The surface that the starting nanobody covered on its target, a DUF2190 family protein from Vibrio algivorus, was a patch of strands bordered by glycine-rich loops. It offered nonpolar side chains, exposed backbone and some acidic groups. All structures and outcomes here were computed, and none was tested in the laboratory.

Target sequence: MSREFPLGSPRSRGNSDVVLPRQFVDALTAGVAVSISDANSGHPIVKLFDGSAFAGFSVSDIDQVTKTTGVIKTGEAVCLRVKEDAILVVGEGFAVDDTTGELVPAGTDGSTTINGEVADIGVNGLDGFGEVIHGCALVNLYGGAITLTTSTQDPQLASIKPSTAKK

Starting nanobody sequence: EVQLVESGGGLVQPGGSLRLSCTASGMTYYALITGWYRQAPGNQRELAATITSSGRTDYADSVKGRFTISRDKNTVYLQMNSLKPEDTAVYYCHLLVFRGPNFSPHYWGQGTQVTVSS

The predicted pose of the binder on its target:
């Protein structure tokens, strides 16, 4: 009856996933968006998403002793935490809350829209420490957050593009 | 199906005020950008005001200080104060939404008439 998935793990194997090991600072749990905290090191450091410098999502293999986590940037049917009372719809876009890094509908005030779409809803996320997180979603991640490139004089010139990933 | 319902237009004397509303229905998400455009007879449609999901606003120079845009979920408002005859136009609600990669549609209302005359 329950569908259970490790947080941050893609459902489909054999797809081109991008999961990179990262050190993190401050408190961080699995299955939420993360920001780049220090981009100038040879190994970027991440922290809980704060509305800027989107780096991907933390995964359930997070290690609280070494302060390391996998960060998934692209993947198919990735299980992630949904903000309480948020309603997502399969096939539609989504965003992450700028404070909690949890999934919300695209365009929600105080959120950052992600280059992807909702693949499934109402699944259970496994945090890697014996906790089951109810009401998670599976999303497809194509890389990056969406940025607006607008002329302030004519919104019809507005464009939506994914943020540029580091090469 | 997404539908936009505009209201609040009408006839008003110069110096008066109107509040336009636009409510989006048929969607389970919110717009990244919402705004109001206007079109006077014989002119092209022009931007009046925009507001983004992050709360950032922008105004045409001709309305700065007199118009205020705001939004609450699927509803966008335009408070129009100190109205002038030059503000007479059909006002259109506009949304830019993100529905997924390669699908970022624009939606337009049917327009509401604002007439400023003595």
């Amino acid at each position: 009856m329950s569908r259970e998935f490790p947080l941050g793990s893609p459902r489909s194997r054999g797809n081109s996933d991008v999961v990179l090991p990262r050190q993190f600072v401050d408190a961080l749990t699995a299955g939420v968006a993360v920001s780049i905290s220090d981009a100038n090191s040879g190994h970027p450091i991440v922290k809980l998403f704060d509305g800027s410098a989107f780096a991907g999502f933390s995964v359930s293999d997070i290690d609280q002793v070494t302060k390391t986590t996998g960060v998934i940037k692209t993947g198919e049917a990735v299980c992630l935490r949904v903000k309480e009372d948020a309603i997502l719809v399969v096939g539609e876009g989504f965003a992450v809350d700028d404070t909690t890094g949890e999934l919300v509908p695209a365009g929600t005030d105080g959120s950052t829209t992600i280059n992807g779409e909702v693949a499934d809803i109402g699944v259970n996320g496994l945090d890697g420490f014996g906790e089951v997180i109810h009401g998670c979603a599976l999303v497809n991640l194509y890389g990056g957050a969406i940025t607006l490139t607008t002329s302030t004089q004519d919104p019809q010139l507005a464009s939506i593009k994914p943020s540029t990933a580091k090469k | 199906e997404v539908q936009l319902v505009e209201s609040g237009g009408g006839l008003v004397q110069p110096g008066g005020s109107l509040r336009l509303s636009c409510t989006a229905s048929g969607m389970t998400y919110y717009a990244l950008i919402t705004g109001w455009y206007r079109q006077a007879p014989g002119n092209q449609r022009e931007l009046a005001a925009t507001i983004t999901s992050s709360g950032r606003t922008d105004y045409a120079d001709s309305v700065k200080g007199r118009f205020t845009i705001s939004r609450d979920k699927n509803t966008v408002y335009l408070q129009m104060n100190s109205l002038k005859p030059e503000d007479t136009a059909v006002y259109y609600c506009h949304l830019l939404v993100f529905r997924g990669p390669n699908f970022s549609p624009h939606y337009w209302g049917q327009g509401t008439q604002v007439t400023v005359s003595s």

Residues are numbered sequentially along each chain, not by an antibody scheme. Every mutation was made in the binder, on the running best, which at first was the starting design.

The first variant combined Y30L+I33F in CDR1. Tyr30 had rested against target Pro105, Gly107 and Thr108, with a backbone hydrogen bond to Ala106, while Ile33 had touched target Leu148. The pair underperformed badly in silico. No reliable binding pose emerged, and the loss could not be assigned to either mutation.

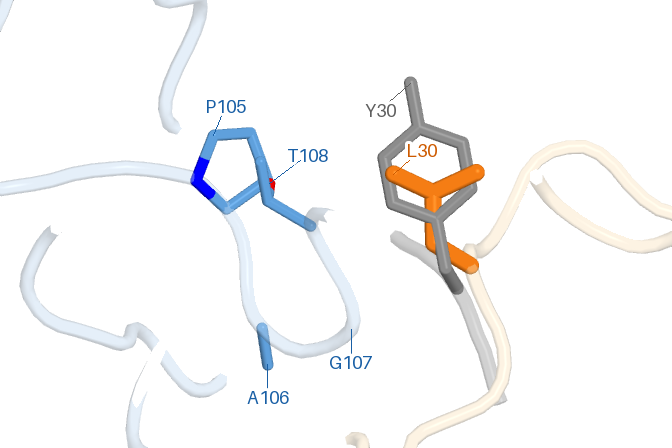
Y30L near target Pro105, Ala106, Gly107 and Thr108, with the old side chain gray, the new one orange and target residues blue. Dashes in these pictures mark polar contacts in a single prediction; some don't hold up in repeat predictions, and the text doesn't count them.

Next came I33F alone, putting an aromatic ring where the isoleucine had met target Leu148. Predicted binding was reduced, and the pose was again uncertain. The larger ring may have lacked room in this setting.

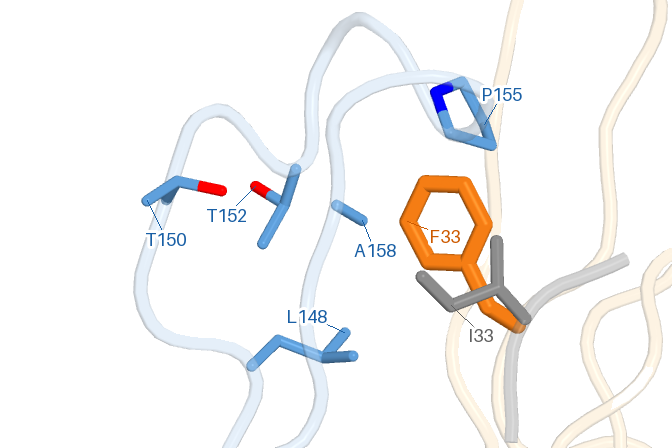
I33F beside target Leu148, Thr150, Thr152 and Pro155.

D58E+F98L changed CDR2 and CDR3 together. Asp58 had only grazed target Thr152, whereas Phe98 had lain against target Gly93, Thr113 and Ile146. This variant ranked far lower and could not be placed with confidence. The ring's broader contact made its loss the likelier cause, though the pairing left that open.

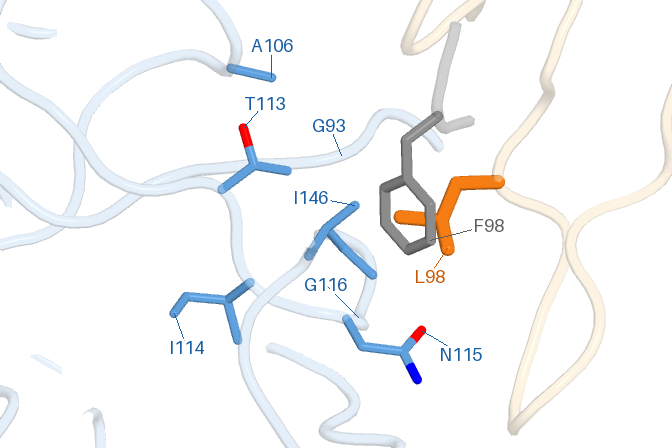
F98L among target Gly93, Ala106, Thr113 and Ile146.

In S53D+F98W, the same phenylalanine was enlarged, and CDR2 Ser53, which had touched target Gly107, became acidic. The combination was predicted to be strongly deleterious, with no dependable pose. Tryptophan may have been too bulky, or the aspartate may have been repelled by target Asp109.

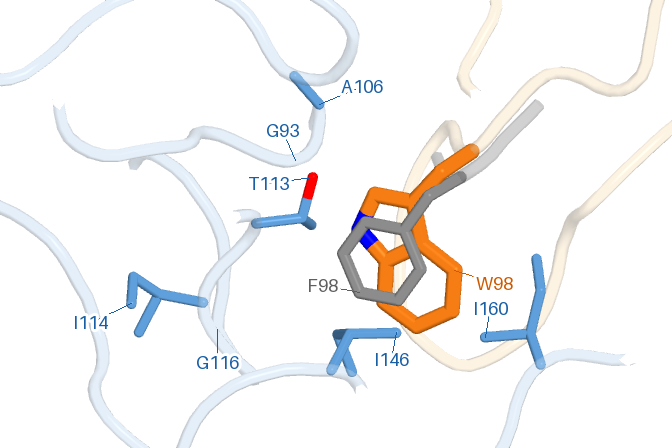
F98W with target Gly93, Thr113, Ile146 and Ile160.

Y29H replaced the CDR1 tyrosine that had leaned on target Glu92. The variant was predicted to bind more weakly, and its placement was unclear. Histidine is aromatic and polar too, but its shorter reach may have served the glutamate less well.

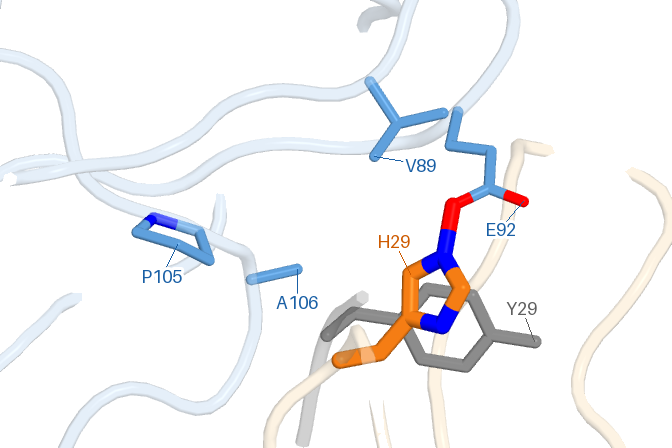
Y29H near target Val89 and Glu92.

L32I+S104N followed. Leu32 in CDR1 had contacted target Thr113, Leu148 and Ile160, and Ser104 in CDR3 had just brushed Ile160. This variant outperformed the starting design in silico and became the running best. Ile32 kept Thr113 and Leu148 but traded Ile160 for target Ala106, while Asn104 made no lasting contact. Binder Phe98 also reached Ala106, and binder Arg99 settled against target Glu92. Isoleucine's branching may have helped seat both loops, although neither mutation was tested alone.

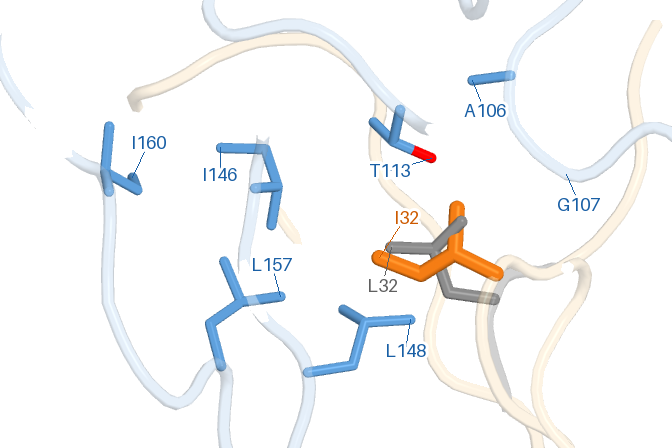
L32I among target Ala106, Thr113, Leu148 and Ile160.

P101L altered the CDR3 proline that had sat against target Gly116 and Tyr142. Predicted binding fell sharply, and no convincing complex formed. Proline restricts the backbone, so it may have held the loop in a shape that leucine could not maintain.

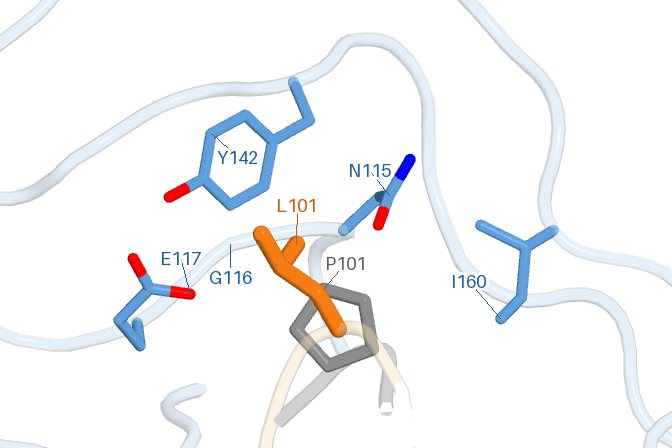
P101L, overlaid on the earlier design's pose, near target Gly116 and Tyr142.

With Y29D, a short acidic side chain replaced Tyr29, which by then made only glancing contact with target Glu92. The variant ranked much lower and had no settled pose. Repulsion between the carboxylates was plausible, on top of the loss of the ring.

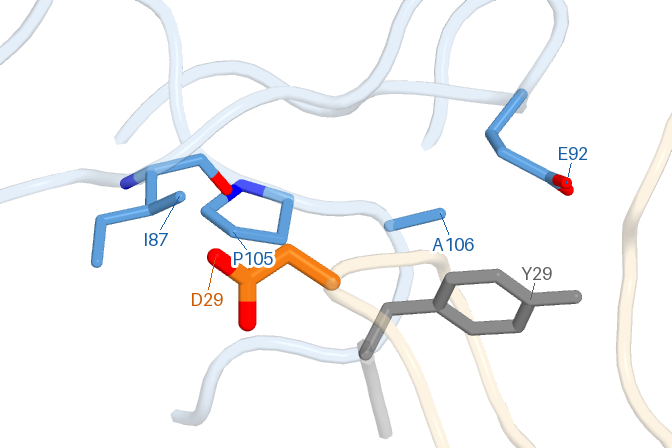
Y29D, overlaid on the earlier design's pose, near target Glu92.

I33F+L96V paired a larger CDR1 side chain with a smaller one in CDR3. In the running best, Ile33 had merely skimmed target Thr150, and Leu96 had no persistent target contact. Predicted binding was improved, and both mutations were carried forward. Phe33 spread across target Ile146, Thr147, Leu148 and Leu157, and Val96 also met Leu157. In CDR2, Ser54 and Arg56 gained hydrogen bonds to the backbone of target Ser111 and Gly51, respectively. In exchange, binder Tyr30 lost target Ala106 and Thr108, and binder Ile32 lost Leu148.

Since I33F alone had ranked lower in the starting design, its effect apparently depended on context. Val96, or the mutations adopted earlier, may have given the ring room to reach this nonpolar patch.

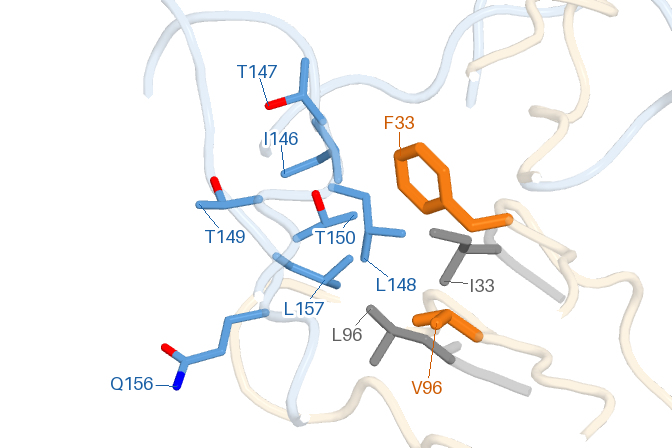
I33F+L96V with target Ile146, Thr147, Leu148 and Leu157.

Y30L was then made alone, at a tyrosine whose remaining contact was target Gly107. It was predicted to be beneficial and joined the running best. Leu30 touched the same glycine, so the contacts did not explain the gain. Both mutations of the first variant were now present, in a different background and with the opposite result.

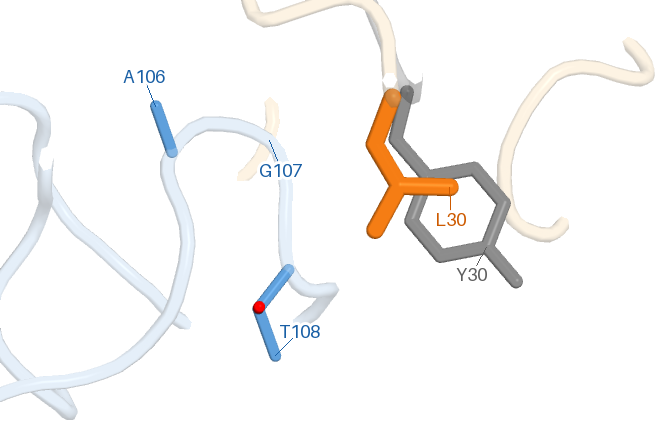
Y30L beside target Ala106, Gly107 and Thr108.

L30Y+F33I restored the original residues at both positions. Leu30 had touched target Gly107, and Phe33 had covered target Ile146, Thr147, Leu148 and Leu157. The reversion underperformed in silico. Tyr30 still met Gly107, but Ile33 reached only Leu148. That smaller footprint suggested a benefit from the ring, though undoing Y30L probably contributed as well.

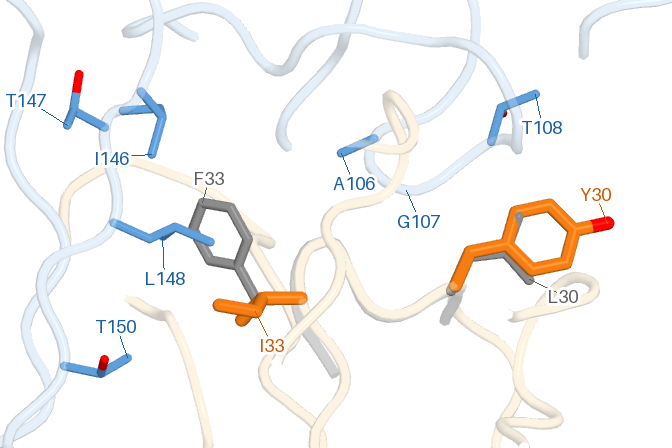
L30Y+F33I near target Gly107, Ile146, Thr147 and Leu148.

S53K+R56N changed two CDR2 residues. Ser53 had nestled against target Gly107 and hydrogen-bonded to the backbone of Gly110 and Ser111. Arg56 had touched target Ser52 and bonded to the backbone of Gly51. The variant was predicted to bind far more weakly, without a trustworthy pose. Lysine may have been too long for so close an approach, or asparagine too short to reach Gly51.

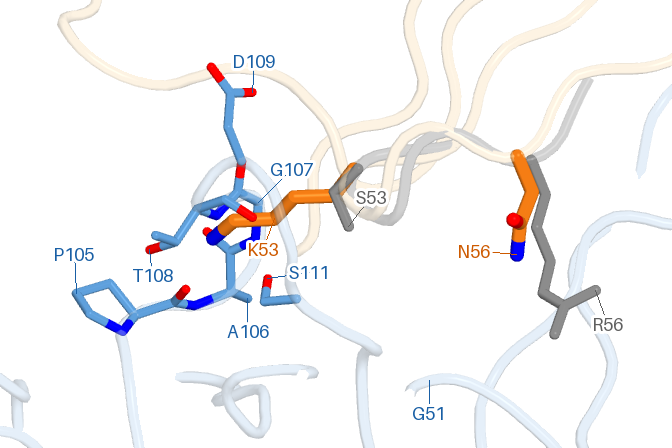
S53K+R56N, overlaid on the earlier design's pose, near target Gly51, Gly107 and Ser111.

S54T added a methyl group to the CDR2 serine whose backbone had hydrogen-bonded to that of target Ser111. It ranked far below the running best. Thr54 lost that bond and only brushed target Asp98, Ser111 and Thr112, while binder Phe33 lost target Ile146. The branched side chain probably pushed the backbones apart, with effects that spread to CDR1.

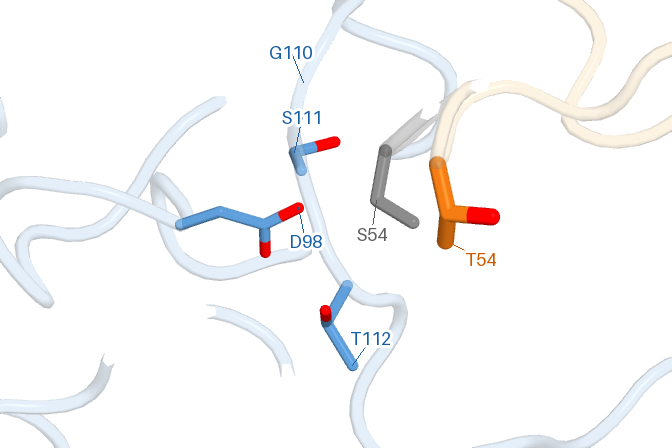
S54T beside target Asp98, Ser111 and Thr112.

D58E lengthened the CDR2 aspartate, which by this stage hydrogen-bonded to target Thr150. The mutation was predicted to be neutral and was not kept. Glu58 preserved the bond and added some packing against the same threonine, suggesting that either acid could serve.

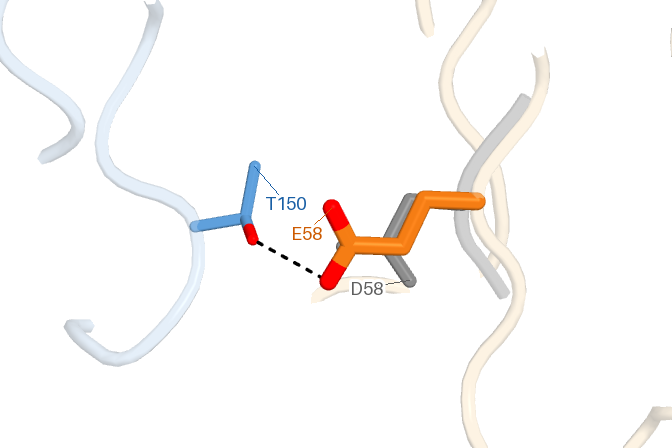
D58E next to target Thr150.

F98L, on its own this time, removed the ring that had lain on target Gly93, Thr113 and Ile146. Predicted binding was greatly reduced, and no clear pose remained. This supported the suspicion that F98L had hurt the earlier D58E+F98L pair. A flat ring can lie close over a glycine and still reach neighboring side chains, which leucine probably could not match.

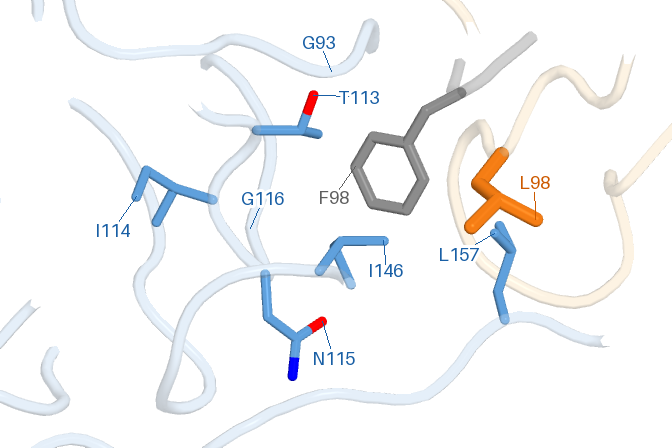
F98L, overlaid on the earlier design's pose, among target Gly93, Thr113 and Ile146.

In Y29L+G100D, the tyrosine being replaced had both packed against target Glu92 and hydrogen-bonded to it, while Gly100 in CDR3 had lightly touched target Gly93 and Gly116. The variant underperformed by a wide margin in silico, leaving its pose in doubt. Leucine cannot make the tyrosine's side-chain hydrogen bond, and aspartate may have crowded or strained the loop, but the effects were not separated.

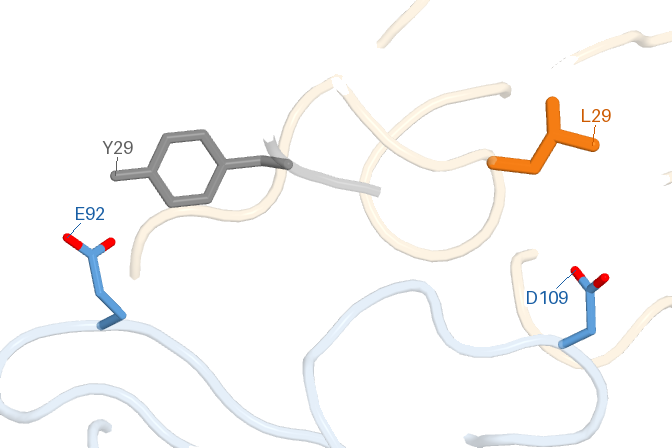
Y29L, overlaid on the earlier design's pose, with target Glu92 and Asp109.

The best design overall carried Y30L+L32I+I33F+L96V+S104N. It ranked far higher than the starting design, and its interface was predicted with confidence.

Final nanobody sequence: EVQLVESGGGLVQPGGSLRLSCTASGMTYLAIFTGWYRQAPGNQRELAATITSSGRTDYADSVKGRFTISRDKNTVYLQMNSLKPEDTAVYYCHLVVFRGPNFNPHYWGQGTQVTVSS

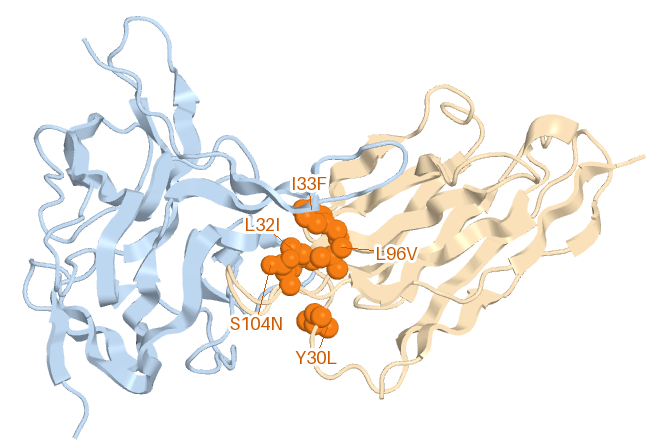
The whole final complex, with the target pale blue, the binder pale orange and the side chains that differ from the start as orange spheres.

Taken together, the predictions favored closely fitted nonpolar side chains over the target's strands. Binder Phe98 covered target Gly93, Thr113 and Ile146, and binder Phe33 covered Ile146 through Leu148 along with Leu157, but Phe33 was favored only in a background with Ile32, Val96 and Asn104, all of which finally touched Leu157. In that setting, leucine was preferred to tyrosine at binder position 30, over target Gly107.

Around this center, the predictions favored tyrosine at binder position 29 for target Glu92, proline at 101 against target Gly116 and Tyr142, and small serines at 53 and 54 along the backbone of target Gly110 and Ser111. Binder Arg56 reached target Gly51, and either acid suited position 58, facing target Thr150. Binder Arg99 and framework Arg71 formed salt bridges with target Glu92 and Asp109, respectively, though neither arginine was varied.

The changes to avoid, by these predictions, were replacing Phe98 or Pro101 with leucine, branching the side chain at position 54, and shortening Tyr29, especially to an acid. Charged residues at 53 or 100 and tryptophan at 98 also appeared only in much lower-ranked variants, but always beside a second mutation, so the case against them was less certain.